The target was a two-component transcriptional regulator of the LuxR family, from Pseudomonadota.

Target sequence: MNAQTMSATSTKGEAPRGLPGKGPVGKDEASVSPVLVIDDHPIVLQGCRRVLEDAGIETVVEATGVVAGYRAFHRMRPQVVICDLTFQGSGLAGLALIRRMRAIEPETRVLVFSMHNDPVIVSRALEAGALGYVLKDHASNELFQAFERVRAGEVFLDRRLATEVAMLRADPRRTPETQLTPREQQILARLAQGKSYGAIAADLSVSYKTVTNACSQMRQKLRVRTLAELIHVAVTQAQRQG

Starting minibinder sequence: MKLTDEQLDEWYREYPRTADDEDILEAFGELSEENQERLFSFAMRVYGGDDAEALLDKLFEYLARR

All complexes were computer models, and the binding outcomes drawn from them were predictions rather than measurements.

The first trial made the change p.Glu14Ala in binder helix 1, where the glutamate had no stable contact with the target. Introducing it left predicted affinity essentially unchanged. Alanine was equally remote, suggesting that this charge mattered little at the interface. The starting design remained the template, the design on which each trial was built and against which it was judged.

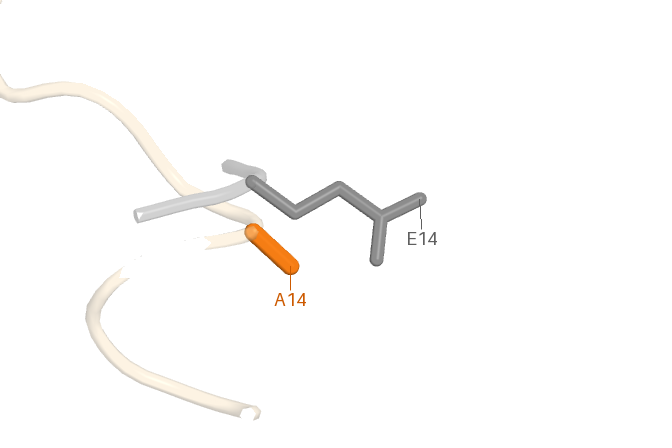
The p.Glu14Ala site, with no target residue near enough to draw; close-ups show the old side chain in gray, the new one in orange and target residues in blue. Throughout, dashed lines are the polar contacts of just the one model drawn; only those that persist from model to model count as bonds in the text.

Trial 2, p.Leu59Tyr, replaced a helix 4 leucine that made no lasting target contact. The outcome for modelled engagement was an improvement, and the variant became the template. The tyrosine only grazed target Arg71, while binder Leu56 gained packing against target Val67 and binder Leu63 lost its contact with Arg71. The benefit may have been indirect, through the seating of helix 4.

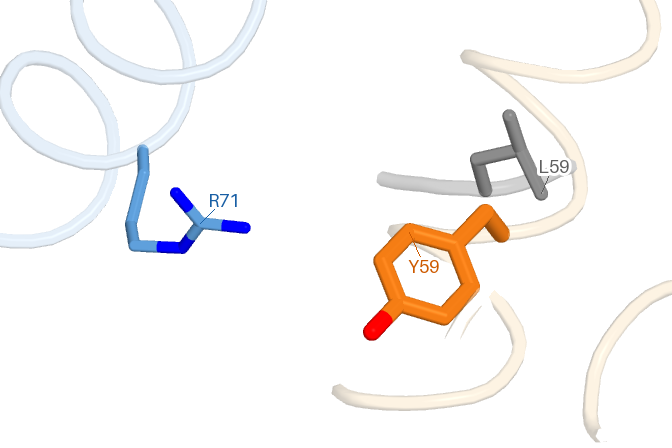
The p.Leu59Tyr change beside target Arg71.

In trial 3, p.Met44Glu altered a helix 3 methionine that lay against target Ala93 and hydrogen-bonded through its backbone to target Arg219. The prediction placed it far below the template, and it was discarded. No reliable binding arrangement emerged, so new contacts could not be assigned. A carboxylate was probably a poor substitute for a nonpolar side chain beside Ala93.

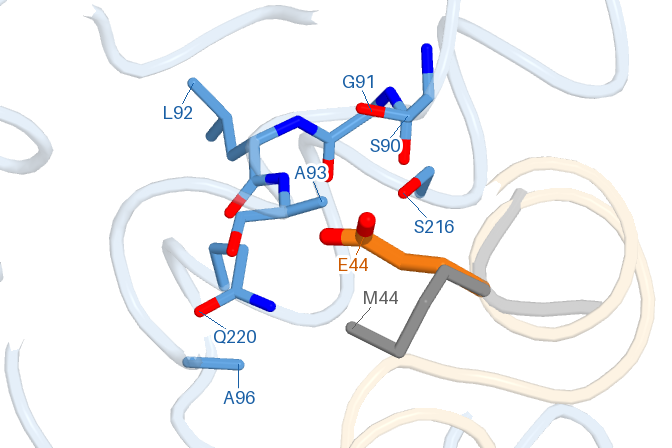
The p.Met44Glu variant overlaid on the template's pose, with target residues including Ser90, Leu92, Ala93 and Ala96.

Trial 4 examined p.Glu53Trp in helix 4, where the glutamate rested on target Ala96 and formed a salt bridge with target Arg99. Predicted binding improved greatly, and the change was carried forward. The binder shifted, and the indole packed against target Val66, Tyr70, Ala93, Ala96, Leu97 and Arg100. Binder Phe40 also reached target Val67, while the hydrogen bonds from binder Met44 and Arg45 to target Arg219 and Thr212 disappeared. Covering this largely hydrophobic patch apparently outweighed the lost polar interactions.

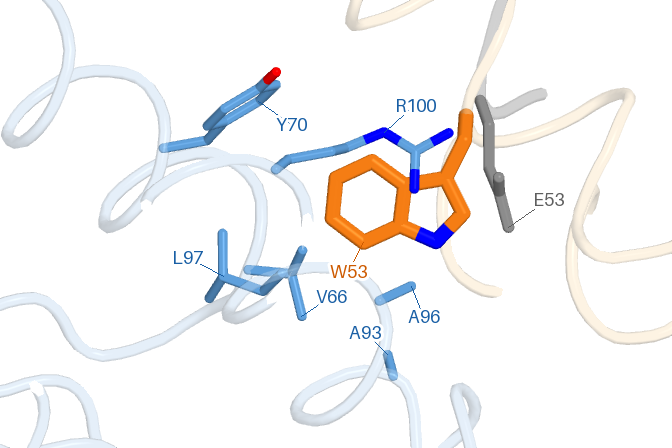
The p.Glu53Trp change among target Val66, Tyr70, Ala93, Ala96, Leu97 and Arg100, with the previous binder overlaid on the new pose.

Trial 5, p.Tyr12Phe, removed the hydroxyl from a helix 1 residue that lay clear of the target. This substitution left computed affinity about the same, and the template was retained. The pose moved, but phenylalanine made no steady contact either, so the hydroxyl appeared dispensable.

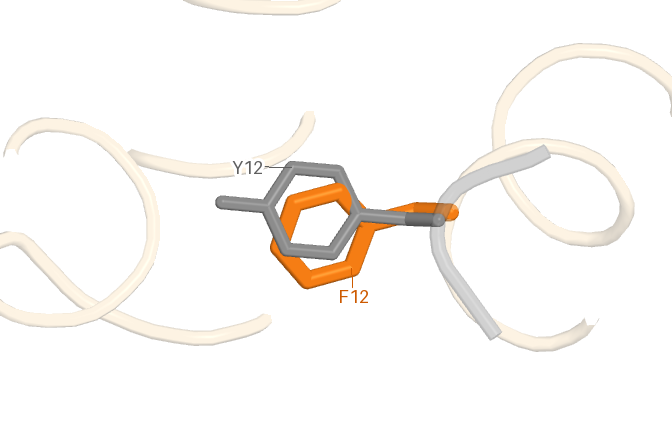
The p.Tyr12Phe site, with no target residue within drawing range.

Trial 6 combined p.Asp9Asn/p.Pro16Leu, both in helix 1 and both at positions without persistent target contacts. The result was a gain in predicted engagement, and both changes entered the template. Neither new residue reached the target; the pose shifted, and binder Ser41 lost a hydrogen bond to target Ser90. The contacts did not explain the gain, which could not be assigned to either change alone.

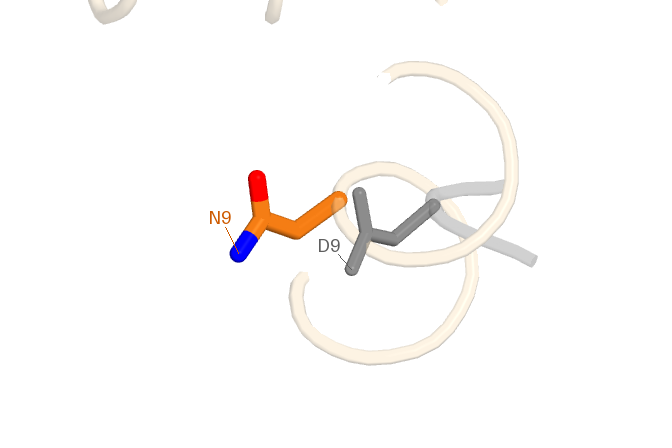
The p.Asp9Asn site, with no target residue close enough to show.

In trial 7, p.Tyr12Phe/p.Met44Arg paired the noncontacting helix 1 position with the methionine that now packed against target Ser90 and Ala93. Modelling placed the pair below the template, and it was dropped. Phe12 stayed away from the target. Arg44 kept the packing and added a hydrogen bond to the Ser90 backbone, but the binder moved, and its Phe40 and Trp53 both lost Ala93. Since p.Tyr12Phe had been neutral on an earlier template, arginine was the likelier cause, consistent with charge of either sign being unwelcome at position 44.

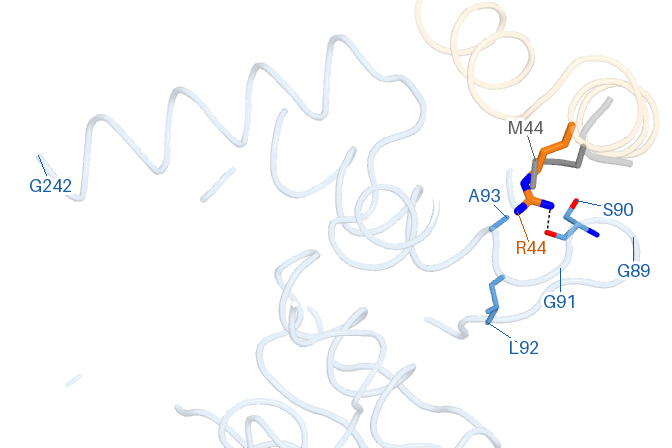
The p.Met44Arg change near target Gly89, Ser90, Leu92 and Ala93.

Trial 8 tested p.Phe40Tyr/p.Asp57Glu. Phe40, in helix 3, contacted target Val66, Val67, Ser90 and Ala93; Asp57, in helix 4, hydrogen-bonded to target Tyr70 and both packed and formed a salt bridge with target Arg100. Predicted binding worsened, and neither change was kept. Tyr40 no longer touched Ser90, Glu57 retained only the salt bridge, and binder Trp53 lost Ala93. Either the added hydroxyl or the longer acid could have disturbed a close fit.

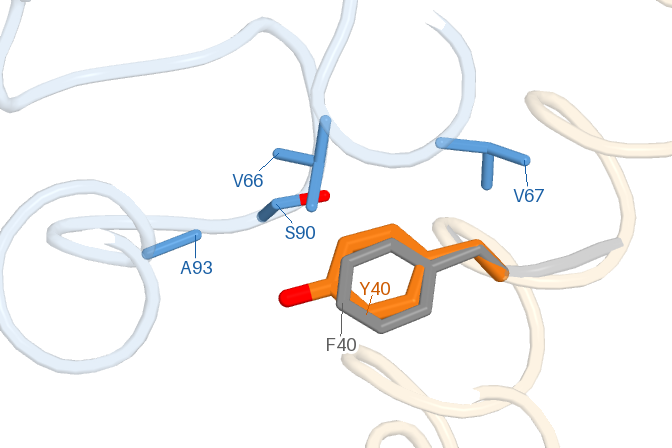
The p.Phe40Tyr change among target Val66, Val67, Ser90 and Ala93, with the template superposed on the variant's pose.

Trial 9, p.Asp57Trp, exchanged the same aspartate, partner of target Tyr70 and Arg100, for a large aromatic residue. Introducing it sharply decreased predicted affinity, and the template stood. Tryptophan lay against both partners but made neither the hydrogen bond nor the salt bridge. In the shifted pose, binder Trp53 lost Tyr70 and binder Phe40 lost Ala93. Unlike position 53, this site seemed to favor a short acid making specific polar contacts.

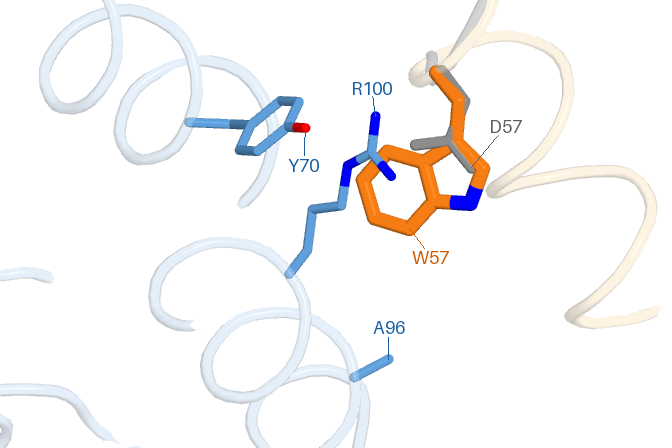
The p.Asp57Trp change beside target Tyr70, Ala96 and Arg100, with the template superposed on the variant's pose.

In trial 10, p.Trp53Met replaced the indole spanning target Val66, Tyr70, Ala93, Ala96, Leu97 and Arg100. The outcome for computed engagement was no appreciable change, and tryptophan was kept. Methionine gave up Val66 and Ala93 but held the rest, while binder Ser41 and Arg45 gained hydrogen bonds to the target's Gly89–Ser90 loop as the pose adjusted. A long, flexible hydrophobic side chain thus appeared able to stand in for the ring.

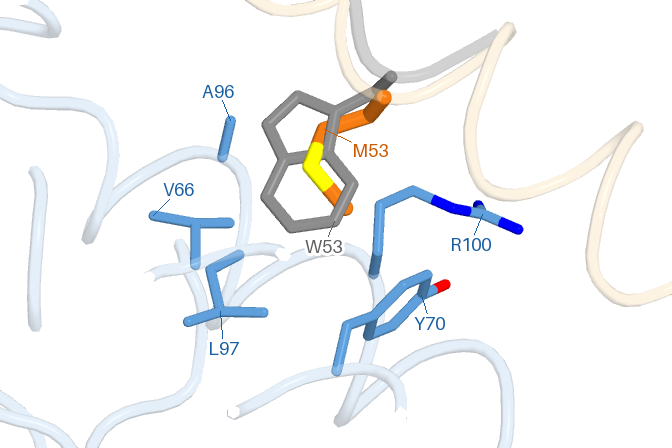
The p.Trp53Met change among target Val66, Tyr70, Ala96, Leu97 and Arg100, with the template superposed on the variant's pose.

Trial 11 introduced p.Glu33Pro/p.Trp53Val, changing a helix 3 glutamate that only brushed target Arg71 together with the tryptophan on the hydrophobic patch. The prediction put this variant far below the template, and it was set aside. Pro33 made no stable contact, and Val53 reached only target Ala96 and Arg100 in a displaced pose. Valine was probably too short to reach Tyr70 and Leu97 as tryptophan and methionine had, although proline may also have perturbed its helix.

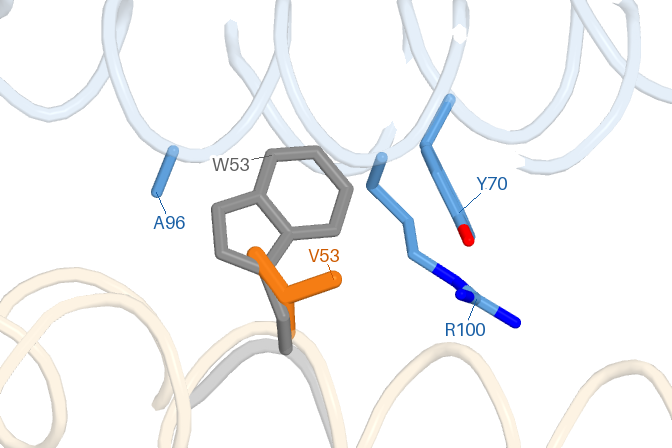
The p.Trp53Val change near target Tyr70, Ala96 and Arg100, with the template superposed on the variant's pose.

Trial 12 concerned p.Gln36Glu, at a helix 3 glutamine that hydrogen-bonded to target Arg71. Modelled binding worsened greatly, and the change was rejected. Glu36 did form a salt bridge with Arg71, but the binder shifted, and its Glu37 lost packing on target Gly65 and hydrogen bonds to the Val66 and Val67 backbone. The new ion pair apparently did not compensate for dislodging this neighboring anchor.

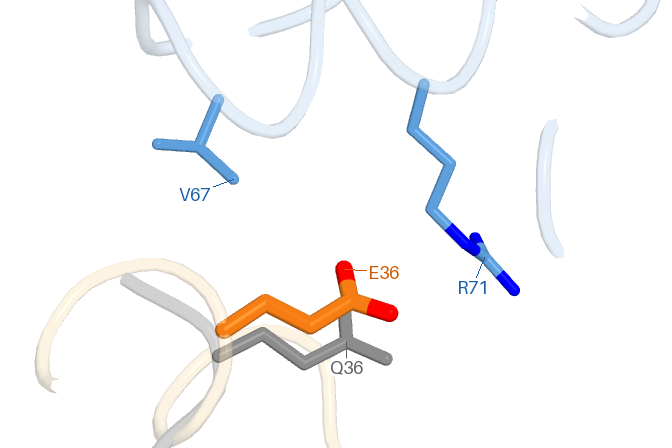
The p.Gln36Glu change beside target Val67 and Arg71, with the template superposed on the variant's pose.

Trial 13, p.Gln36Met/p.Leu56Ala, replaced that hydrogen-bonding glutamine and a helix 4 leucine resting on target Val67 and Tyr70. Together the changes greatly reduced expected affinity, and neither was adopted. Met36 made only a glancing contact with Val67, and Ala56 made no steady one. In the altered pose, binder Glu33 paired with target Arg71, but binder Asp57 lost its bond to Tyr70 and binder Phe60 left target His74. Both the missing amide and the reduced hydrophobic bulk plausibly contributed.

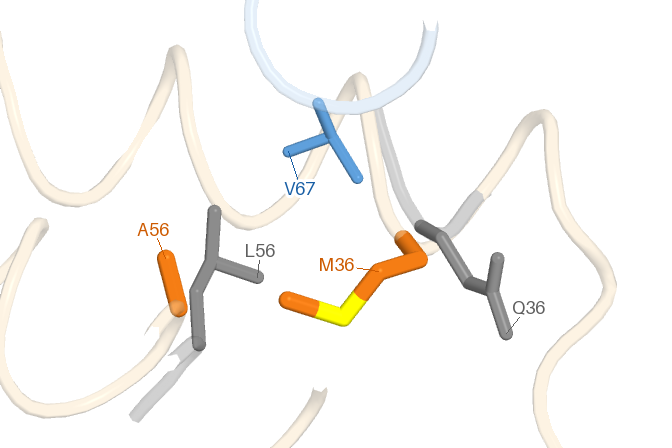
The p.Gln36Met/p.Leu56Ala changes with target Val67, the template superposed on the variant's pose.

In trial 14, p.Glu33Arg reversed the charge of the helix 3 residue lying just within reach of target Arg71. The outcome was essentially no change in predicted engagement, and the template was retained. Arg33 packed against Arg71 despite their like charges. Tolerance of either sign suggested that this peripheral position contributed little electrostatically.

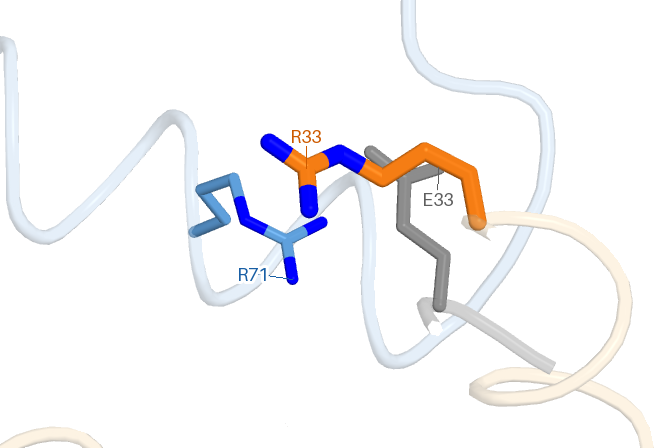
The p.Glu33Arg change beside target Arg71.

Trial 15, p.Phe40Val, shortened the helix 3 side chain that contacted target Val66, Val67, Ser90 and Ala93. Modelling ranked it far below the template, and it was not kept. Valine touched only Val67. The binder moved, its Gln36 lost target Arg71, and its Glu37 paired with that arginine while losing Gly65 and the Val66 backbone bond. The phenyl ring probably both filled space and held helix 3 in register.

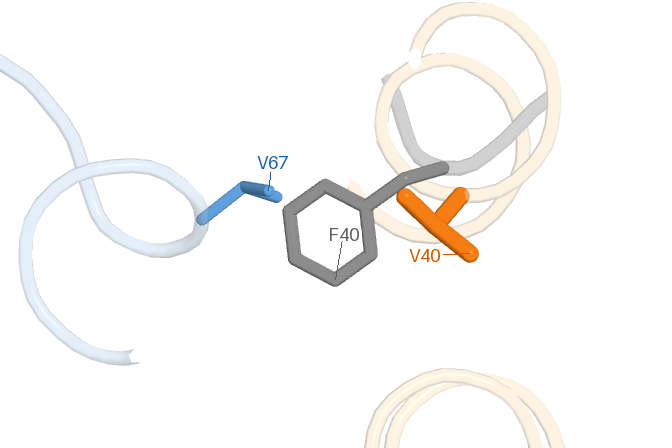
The p.Phe40Val change beside target Val67, with the template superposed on the variant's pose.

Trial 16 made two helix 4 changes, p.Leu56Ile/p.Tyr62Arg; the leucine lay against target Val67 and Tyr70, whereas the tyrosine had no regular target contact. Predicted binding worsened, and the pair was discarded. Ile56 kept both partners and Arg62 remained out of contact, but binder Trp53 lost target Ala93. The contacts offered little explanation; a β-branched residue in the helix or the loss of tyrosine packing within the binder might have been responsible.

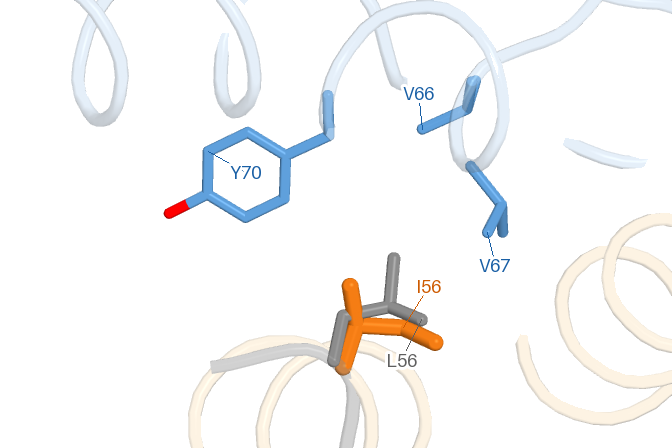
The p.Leu56Ile change near target Val66, Val67 and Tyr70.

In trial 17, p.Gln36Asn shortened the amide side chain bonded to target Arg71 by one methylene. Introducing it caused a large decrease in predicted affinity, and the template was left unchanged. Asparagine made no steady contact. The pose shifted, binder Glu33 paired with Arg71, and binder Glu37 again lost Gly65 and its bonds to the Val66 and Val67 backbone. Taken with the glutamate and methionine variants, this suggested that position 36 needed both the reach and the neutral amide of glutamine.

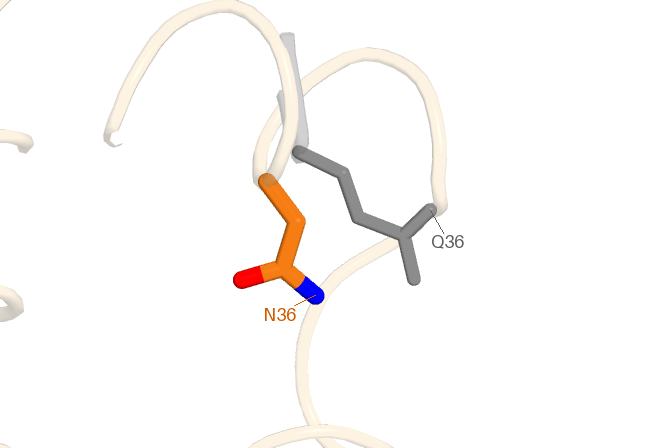
The p.Gln36Asn site, with the template superposed on the variant's pose and no target residue near enough to draw.

The best design overall was that of trial 6, carrying p.Asp9Asn/p.Pro16Leu/p.Glu53Trp/p.Leu59Tyr. It was predicted to bind far better than the starting design, and its interface was modelled with confidence.

Final sequence: MKLTDEQLNEWYREYLRTADDEDILEAFGELSEENQERLFSFAMRVYGGDDAWALLDKYFEYLARR

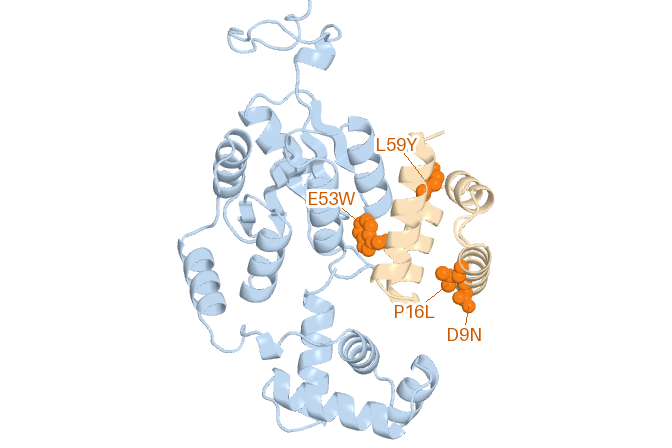
The whole final complex, with the target in pale blue, the binder in pale orange and side chains differing from the start as orange spheres.

The predictions favored an interface carried by binder helices 3 and 4, with a hydrophobic center and closely fitted polar contacts around it. At the center, they called for a long hydrophobic residue at position 53, tryptophan or methionine, reaching target Tyr70, Ala96, Leu97 and Arg100, and for phenylalanine at 40 against Val66, Val67 and Ala93. Uncharged methionine was preferred at 44, beside target Ser90 and Ala93, as was leucine at 56 on Val67 and Tyr70, although that position was changed only in pairs. Around these, the models favored glutamine at 36 for target Arg71 and aspartate at 57 for Tyr70 and Arg100. Binder Glu37, bonded to the target backbone from Val66 to Ala68, and Phe60, on Tyr70, Arg71 and His74, were never varied but were part of the same interface. Tyrosine at 59 and the paired helix 1 changes helped with little or no direct contact.

The predictions disfavored small side chains at 40 and probably 53, charge at 44, bulk in place of the acid at 57, and every replacement tried at 36. A new salt bridge to target Arg71 did not rescue any variant in which binder Glu37 lost hold of the target backbone.